Redesigning a nanobody against a cyclic nucleotide-binding protein

The target is a cyclic nucleotide-binding domain-containing protein from an unclassified Ferrovum.

Target sequence, possibly a single domain: MTNFNFLVPPFDTLNMEQRRWVSASVDIEYYPEGEVVLSAEDKPNYLLMIIKGHVKHEEGGEISYIYGPDECFDARGIIAGQINGYFKTAEELIVYRIPKLTINKLIASNNEFGSLLFADLSNKLRAREERTSQRELH

Starting nanobody, numbered sequentially along the chain: EVQLVESGGGLVQPGGSLRLSCAASGGDFSLEIVGWFRQAPGKEREFVAAINPQSGSRAYADSVKGRFTISADNSKNTAYLQMNSLKPEDTAVYYCAKLWSLGDDDWGQGTLVTVSS

Modelled complex:
């Protein structure tokens, strides 16, 4: 079965049944350029994975990170901590919305998936902070 | 594994309609997420519409919302793009693709839609 891009960590750790949970539960969403996808006040019940496009996470007037294809956001509810600002599209955006219920089910049944997902999201937060003053995205 | 082939393009007058087909072979089509893209001469390829055939979830670019409808028939392993109220700016080569691997070598030859008087 070839569906959803499972060639990238942490999704490459899923067995076929777990892959089916993801494929059966994802929604697809489109956003035009310049649209706010999520803000600090939102409490989404899903994790977004980018199929095509880029999203800027902006905090206090600065870009703290730029998310591209195969990357996931928003880390709230998976990594402890605060998320400020908003996620705004840099171009037309197509995403998968993966229900957090599905993510939690995967974490509970696949320890490696959970560990890698936490590591990925944590590394992006660290890289985001390091890139704030140097990154240019029009 | 799953291979997609577009068909149904042609010449149509403004205001007219066409239905494009995206037929799949190999694998379980109901587990694929299928998208339509188009490329007009001199422009970059742009998103048109997408469907998850299992959930029925659909997405559309703003430029086609209300005029185009994407659907799927899992028994025929086929996705469809119904294009109504066609405009000259809809003229393009239309491609269907598996959304989970955009940017790979999955693009076919496409099907040409020309909207002209």
């Amino acid at each position: 079965m070839t569906n959803f891009n499972f060639l990238v960590p942490p999704f490459d750790t899923l067995n076929m049944e777990q892959r089916r949970w993801v494929s059966a539960s994802v929604d697809i969403e489109y956003y035009p350029e310049g649209e706010v996808v999520l803000s600090a006040e939102d409490k989404p019940n899903y994790l977004l994975m980018i199929i095509k496009g880029h999203v800027k996470h902006e905090e206090g007037g600065e870009i703290s990170y730029i998310y591209g294809p195969d990357e996931c956001f928003d880390a709230r509810g998976i990594i402890a901590g605060q998320i400020n600002g908003y996620f705004k599209t840099a171009e037309e955006l197509i995403v998968y919305r993966i229900p957090k219920l599905t993510i939690n089910k995967l974490i509970a049944s696949n320890n490696e998936f959970g560990s890698l997902l936490f590591a990925d999201l944590s590394n992006k937060l660290r890289a985001r902070e390091e890139r704030t003053s140097q990154r240019e995205l029009h | 594994e799953v291979q997609l082939v577009e068909s149904g393009g042609g010449l149509v007058q403004p205001g007219g309609s066409l239905r494009l087909s995206c037929a799949a072979s190999g694998g379980d089509f109901s587990l694929e997420i299928v998208g339509w893209f188009r490329q007009a001469p001199g422009k970059e390829r742009e998103f048109v519409a997408a469907i998850n055939p299992q959930s029925g979830s659909r997405a559309y670019a703003d430029s086609v919302k209300g005029r185009f409808t994407i659907s799927a028939d899992n028994s025929k392993n086929t996705a469809y793009l119904q294009m109504n109220s066609l405009k000259p700016e809809d003229t393009a080569v239309y491609y269907c693709a598996k959304l989970w691997s955009l940017g790979d070598d999955d693009w076919g030859q496409g099907t040409l839609v020309t909207v002209s008087s």

Every structure and outcome here is a computed prediction, and none has been tested in the lab.

1. The first trial is I51L+L99I. The binder's I51, in CDR2, only grazes target I28, while its L99, in CDR3, rests against the target's own I51. The variant is less likely to bind, by the model, so the starting design stays. No reliable binding pose emerges. Both replacements preserve size and hydrophobicity, which suggests that side-chain branching matters at one or both positions.

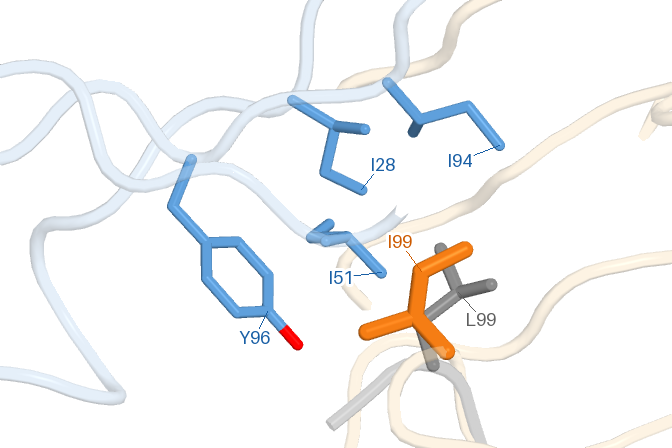
L99I overlaid on the earlier pose near target I51, I94 and Y96, with the old side chain gray, the new one orange and target residues blue. In every panel, a dashed line is a polar contact in that particular model; the text counts only contacts that most of the models share.

2. Q54G removes a CDR2 side chain that lies against target A24. The modelled interaction gets stronger, and this becomes the best design so far. G54 just brushes target N3, but binder N52 now hydrogen-bonds to that residue instead of the backbone of target S23 and V26. Binder W100 gains a hydrogen bond to the backbone of target T2, while binder A50 leaves target I28. Glycine's flexibility may let the loop settle toward the target's N-terminus.

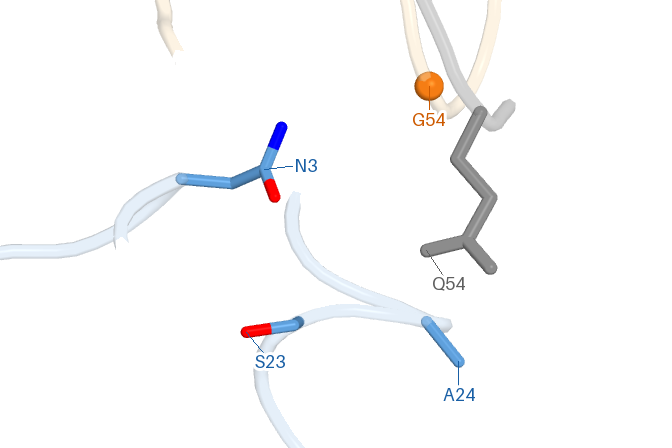
Q54G with target N3, S23 and A24.

3. L31D+W100N makes two hydrophobic binder residues polar. L31, in CDR1, touches target M1 and forms backbone hydrogen bonds with target T2 and N3. W100, in CDR3, bonds to the backbone of T2 and leans on target N5. The result is a large predicted loss, with no dependable pose. A weaker hold on the target's N-terminus is plausible, though the trial cannot separate the two replacements.

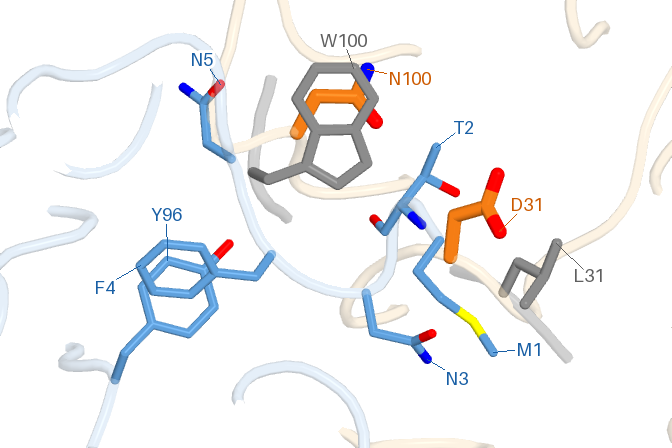
L31D+W100N overlaid on the earlier pose beside target M1 through N5.

4. D104W puts a bulky aromatic ring at a CDR3 position that has no consistent contact with the target. This variant is expected to be a much weaker binder, and its placement is uncertain. Direct contacts do not explain the drop. The aspartate may support the loop's shape, or tryptophan may crowd its neighbors.

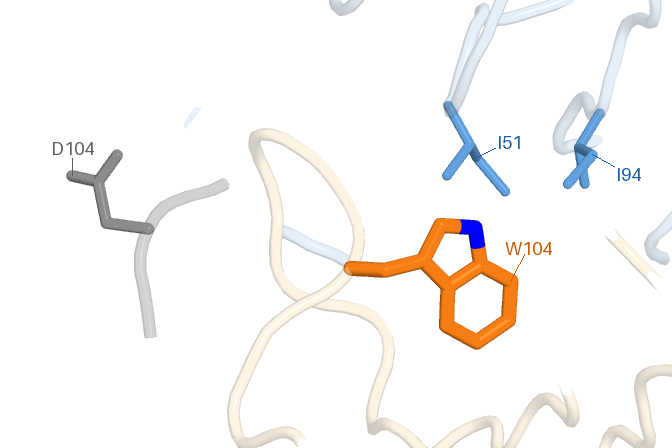
D104W overlaid on the earlier pose, with target I51 and I94.

5. Next comes L31D+E32Y+P53A. In CDR1, L31 lies along target M1 to N3 and E32 hydrogen-bonds to target T2, while P53 in CDR2 has no regular partner. The modelled interaction gets much weaker, leaving no trustworthy contacts to inspect. L31D is shared with trial 3, which makes it a suspect, but changing the glutamate or losing proline's rigidity could also contribute.

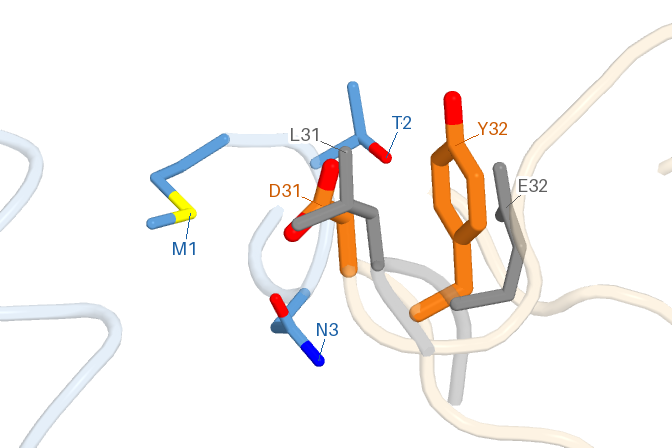
L31D+E32Y overlaid on the earlier pose beside target M1, T2 and N3.

6. L31G+I33F+L99I alters three hydrophobic binder residues. L31 touches target M1, I33 in CDR1 sits among target N3, I28 and Y96, and L99 meets target I51 and I94. By the model, the variant is far less likely to bind, and it finds no convincing pose. Removing one side chain, enlarging another and rebranching a third probably spoils the fit to this largely nonpolar surface.

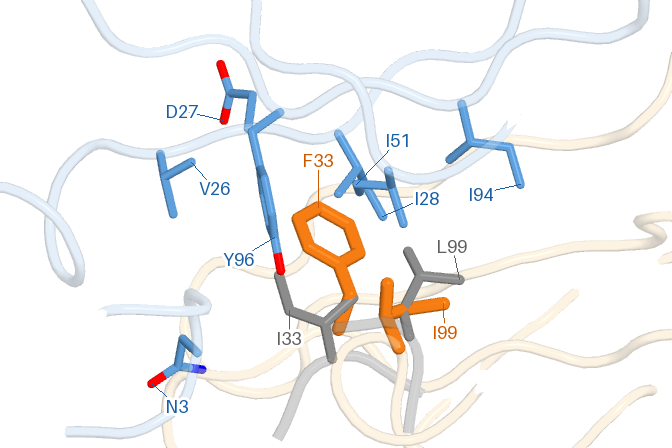
I33F+L99I overlaid on the earlier pose near target I28, I51, I94 and Y96.

7. N52R+S55R+L99W installs three larger side chains. In CDR2, N52 hydrogen-bonds to target N3 and S55 skims target V26, while L99 in CDR3 covers target I51 and I94. The predicted loss is large, and the new contacts are unclear. There may be too little room for so much bulk, or the two added positive charges may be poorly accommodated.

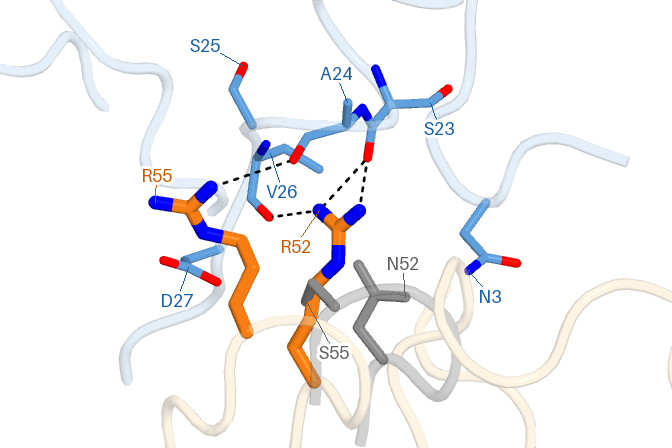
N52R+S55R with target N3 and S23 through D27.

8. L102P replaces a CDR3 leucine that leans on target K52. The variant is expected to bind much more weakly, with no well-defined pose. Leucine can lie along the hydrocarbon stem of a lysine, whereas proline has less reach and restricts the backbone. Either difference could account for the result.

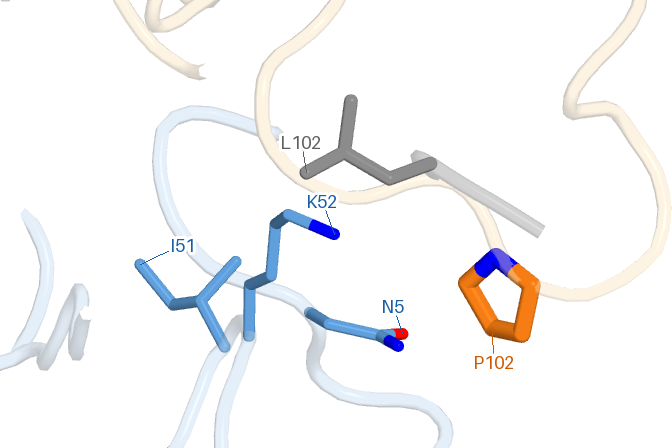
L102P overlaid on the earlier pose near target N5, I51 and K52.

9. L31D+R58T changes the binder leucine beside target M1 and a CDR2 arginine that makes only glancing contact with target I28. The modelled interaction weakens sharply, and the pose is unresolved. All three variants carrying L31D have now fared badly, which suggests that a charge suits this position poorly, although each includes other replacements.

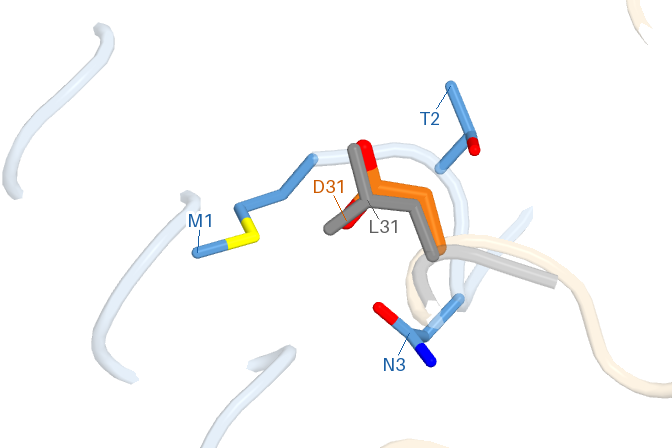
L31D overlaid on the earlier pose beside target M1, T2 and N3.

10. I33A+N52Q+L99V shortens two hydrophobic side chains and lengthens a polar one. Binder I33 touches target N3, I28 and Y96, binder N52 bonds to target N3, and binder L99 rests on target I51 and I94. This brings a large predicted loss and no credible pose. The smaller residues may leave gaps, and glutamine may overshoot the hydrogen bond that asparagine makes.

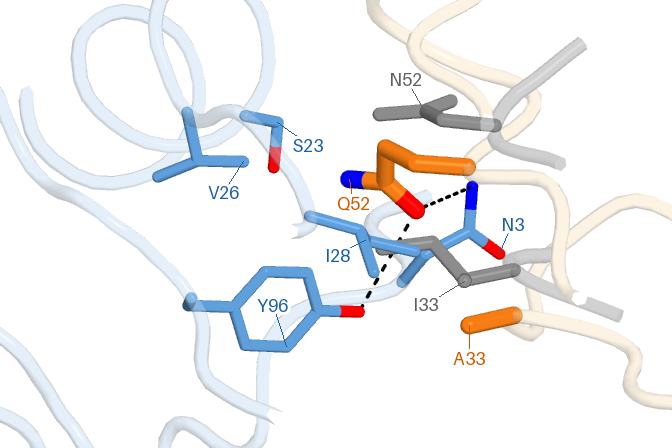
I33A+N52Q with target N3, I28 and Y96.

11. G103P exchanges the most flexible residue for the most constrained, at a CDR3 position with no persistent target contact. The model makes this variant far less likely to bind and cannot place it with confidence. No lost side-chain contact explains that, so the loop may need a backbone shape that proline cannot adopt.

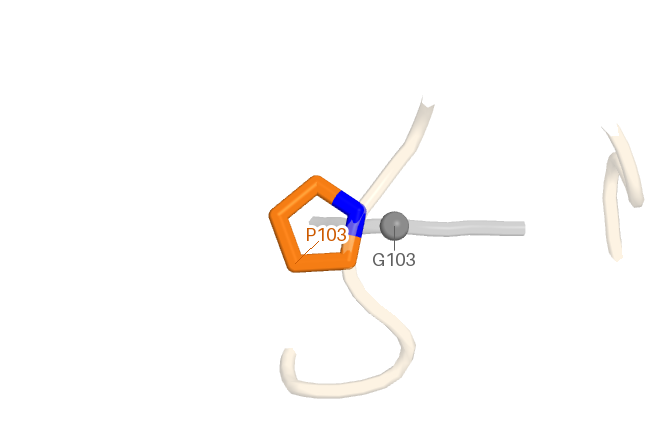
G103P, with no target residue close enough to be drawn.

12. L31N+S57Y+W100Q reaches into all three binder loops. L31 lies along target M1 to N3, and W100 contacts target T2 and N5. S57, in CDR2, sits against target D27 and hydrogen-bonds to the backbone of target I28. The variant is expected to be a much weaker binder, and its contacts cannot be read reliably. Tyrosine may not fit where serine tucks against the target strand, though the other replacements could matter as much.

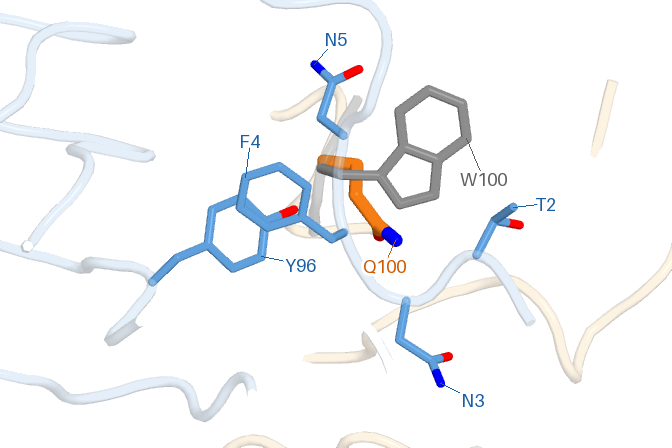
W100Q with target T2 through N5 and Y96.

13. In N52D+R58T+W100N, the outgoing N52 bonds to target N3, R58 grazes target I28, and W100 contacts target T2 and N5. This is a predicted gain, and all three replacements join Q54G in the best design so far. The pose shifts, with D52 nestling against target T2 and N3 and hydrogen-bonding to T2 and the backbone of N3. T58 still only grazes I28, and N100 just brushes target I51. Binder S55 now meets target T2, and binder D105 forms a salt bridge with target K52. In exchange, binder L31 loses its backbone bond with target N3, binder I33 leaves N3, and binder F37 leaves target I94. The aspartate's hydrogen bonds offer a plausible explanation, but no variant isolates it. Since W100N and R58T are tolerated here, L31D looks more responsible for trials 3 and 9.

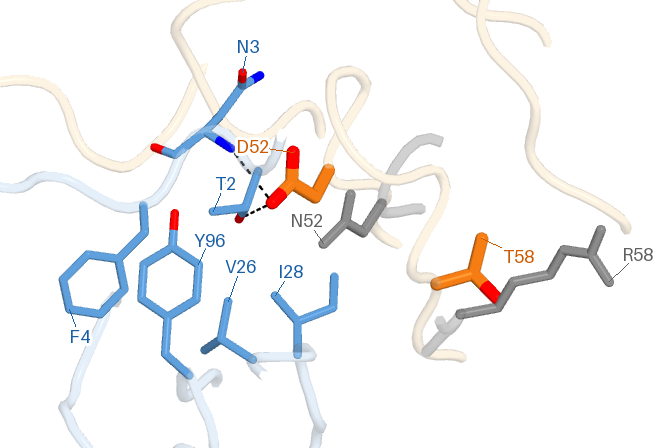
N52D+R58T with target T2, N3 and I28.

14. L31D+I33V+D104W starts from the shifted pose. Here binder L31 only skims target N3, binder I33 rests on target I51 and Y96, and binder D104 still has no regular partner. The modelled interaction gets much weaker, and no clear pose remains. L31D and D104W both appear in earlier losses, D104W on its own, so they are the likelier causes, perhaps through effects on loop shape.

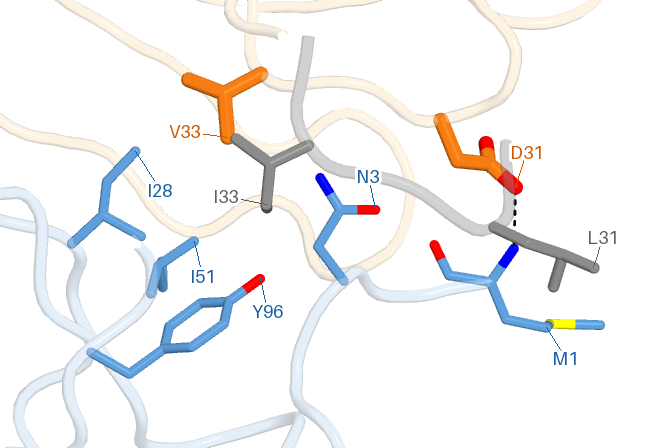
L31D+I33V with target N3, I51 and Y96.

15. E32Y+I33V changes two neighbors in CDR1. E32 hydrogen-bonds through its backbone to target N3, and I33 touches target I51 and Y96. The variant is more likely to bind, by the model, and both replacements are kept. Y32 retains the backbone bond and V33 stays on Y96 but gives up I51, while the salt bridge from binder D105 to target K52 disappears. These contacts do not explain the gain. The result does suggest that E32Y and I33V are not the main problems in trials 5 and 14.

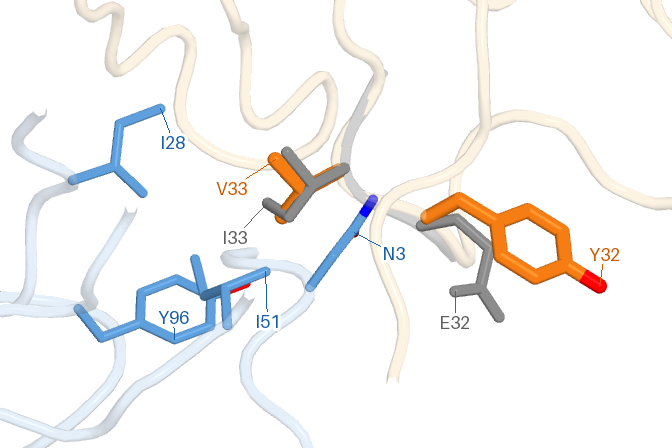
E32Y+I33V with target N3, I28, I51 and Y96.

The best design overall carries E32Y+I33V+N52D+Q54G+R58T+W100N. It is expected to be a much stronger binder than the starting nanobody, and its interface is predicted with moderate confidence.

Final sequence: EVQLVESGGGLVQPGGSLRLSCAASGGDFSLYVVGWFRQAPGKEREFVAAIDPGSGSTAYADSVKGRFTISADNSKNTAYLQMNSLKPEDTAVYYCAKLNSLGDDDWGQGTLVTVSS

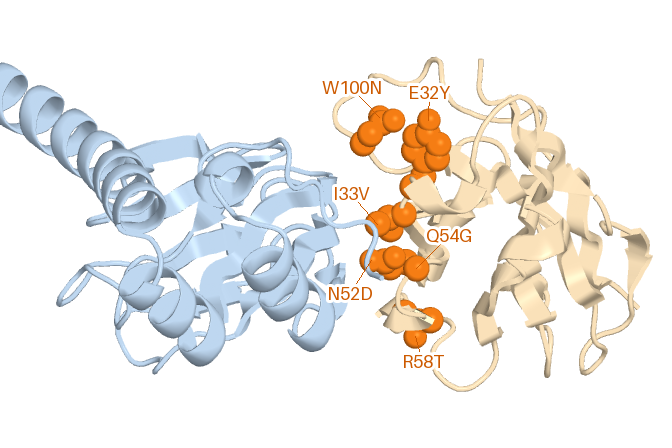
The final complex, with the target pale blue, the binder pale orange and side chains that differ from the start as orange spheres.

The predictions favor a binder that meets the target's N-terminus with compact polar groups. Binder D52 hydrogen-bonds to target T2 and N3, S55 sits against T2, and the backbones of binder S30 and Y32 also bond to N3. Glycine is preferred over glutamine at nearby position 54. Small residues line the target's D27 to E29 strand, where binder S57 supplies a hydrogen bond and A59 fits alongside.

On the target's nonpolar surface, the predictions favor closely fitting hydrophobic side chains: binder V33 on target Y96, L99 on target I51 and I94, and framework F47 on target Y30 and I94. Framework F37 adds a contact with target K52.

The clearest things to avoid, by the model, are proline at binder positions 102 or 103 and tryptophan at 104, each a large predicted loss on its own. Binder L31 and L99 also look worth keeping, since every variant that replaces either is predicted to bind more weakly, although neither is ever changed alone.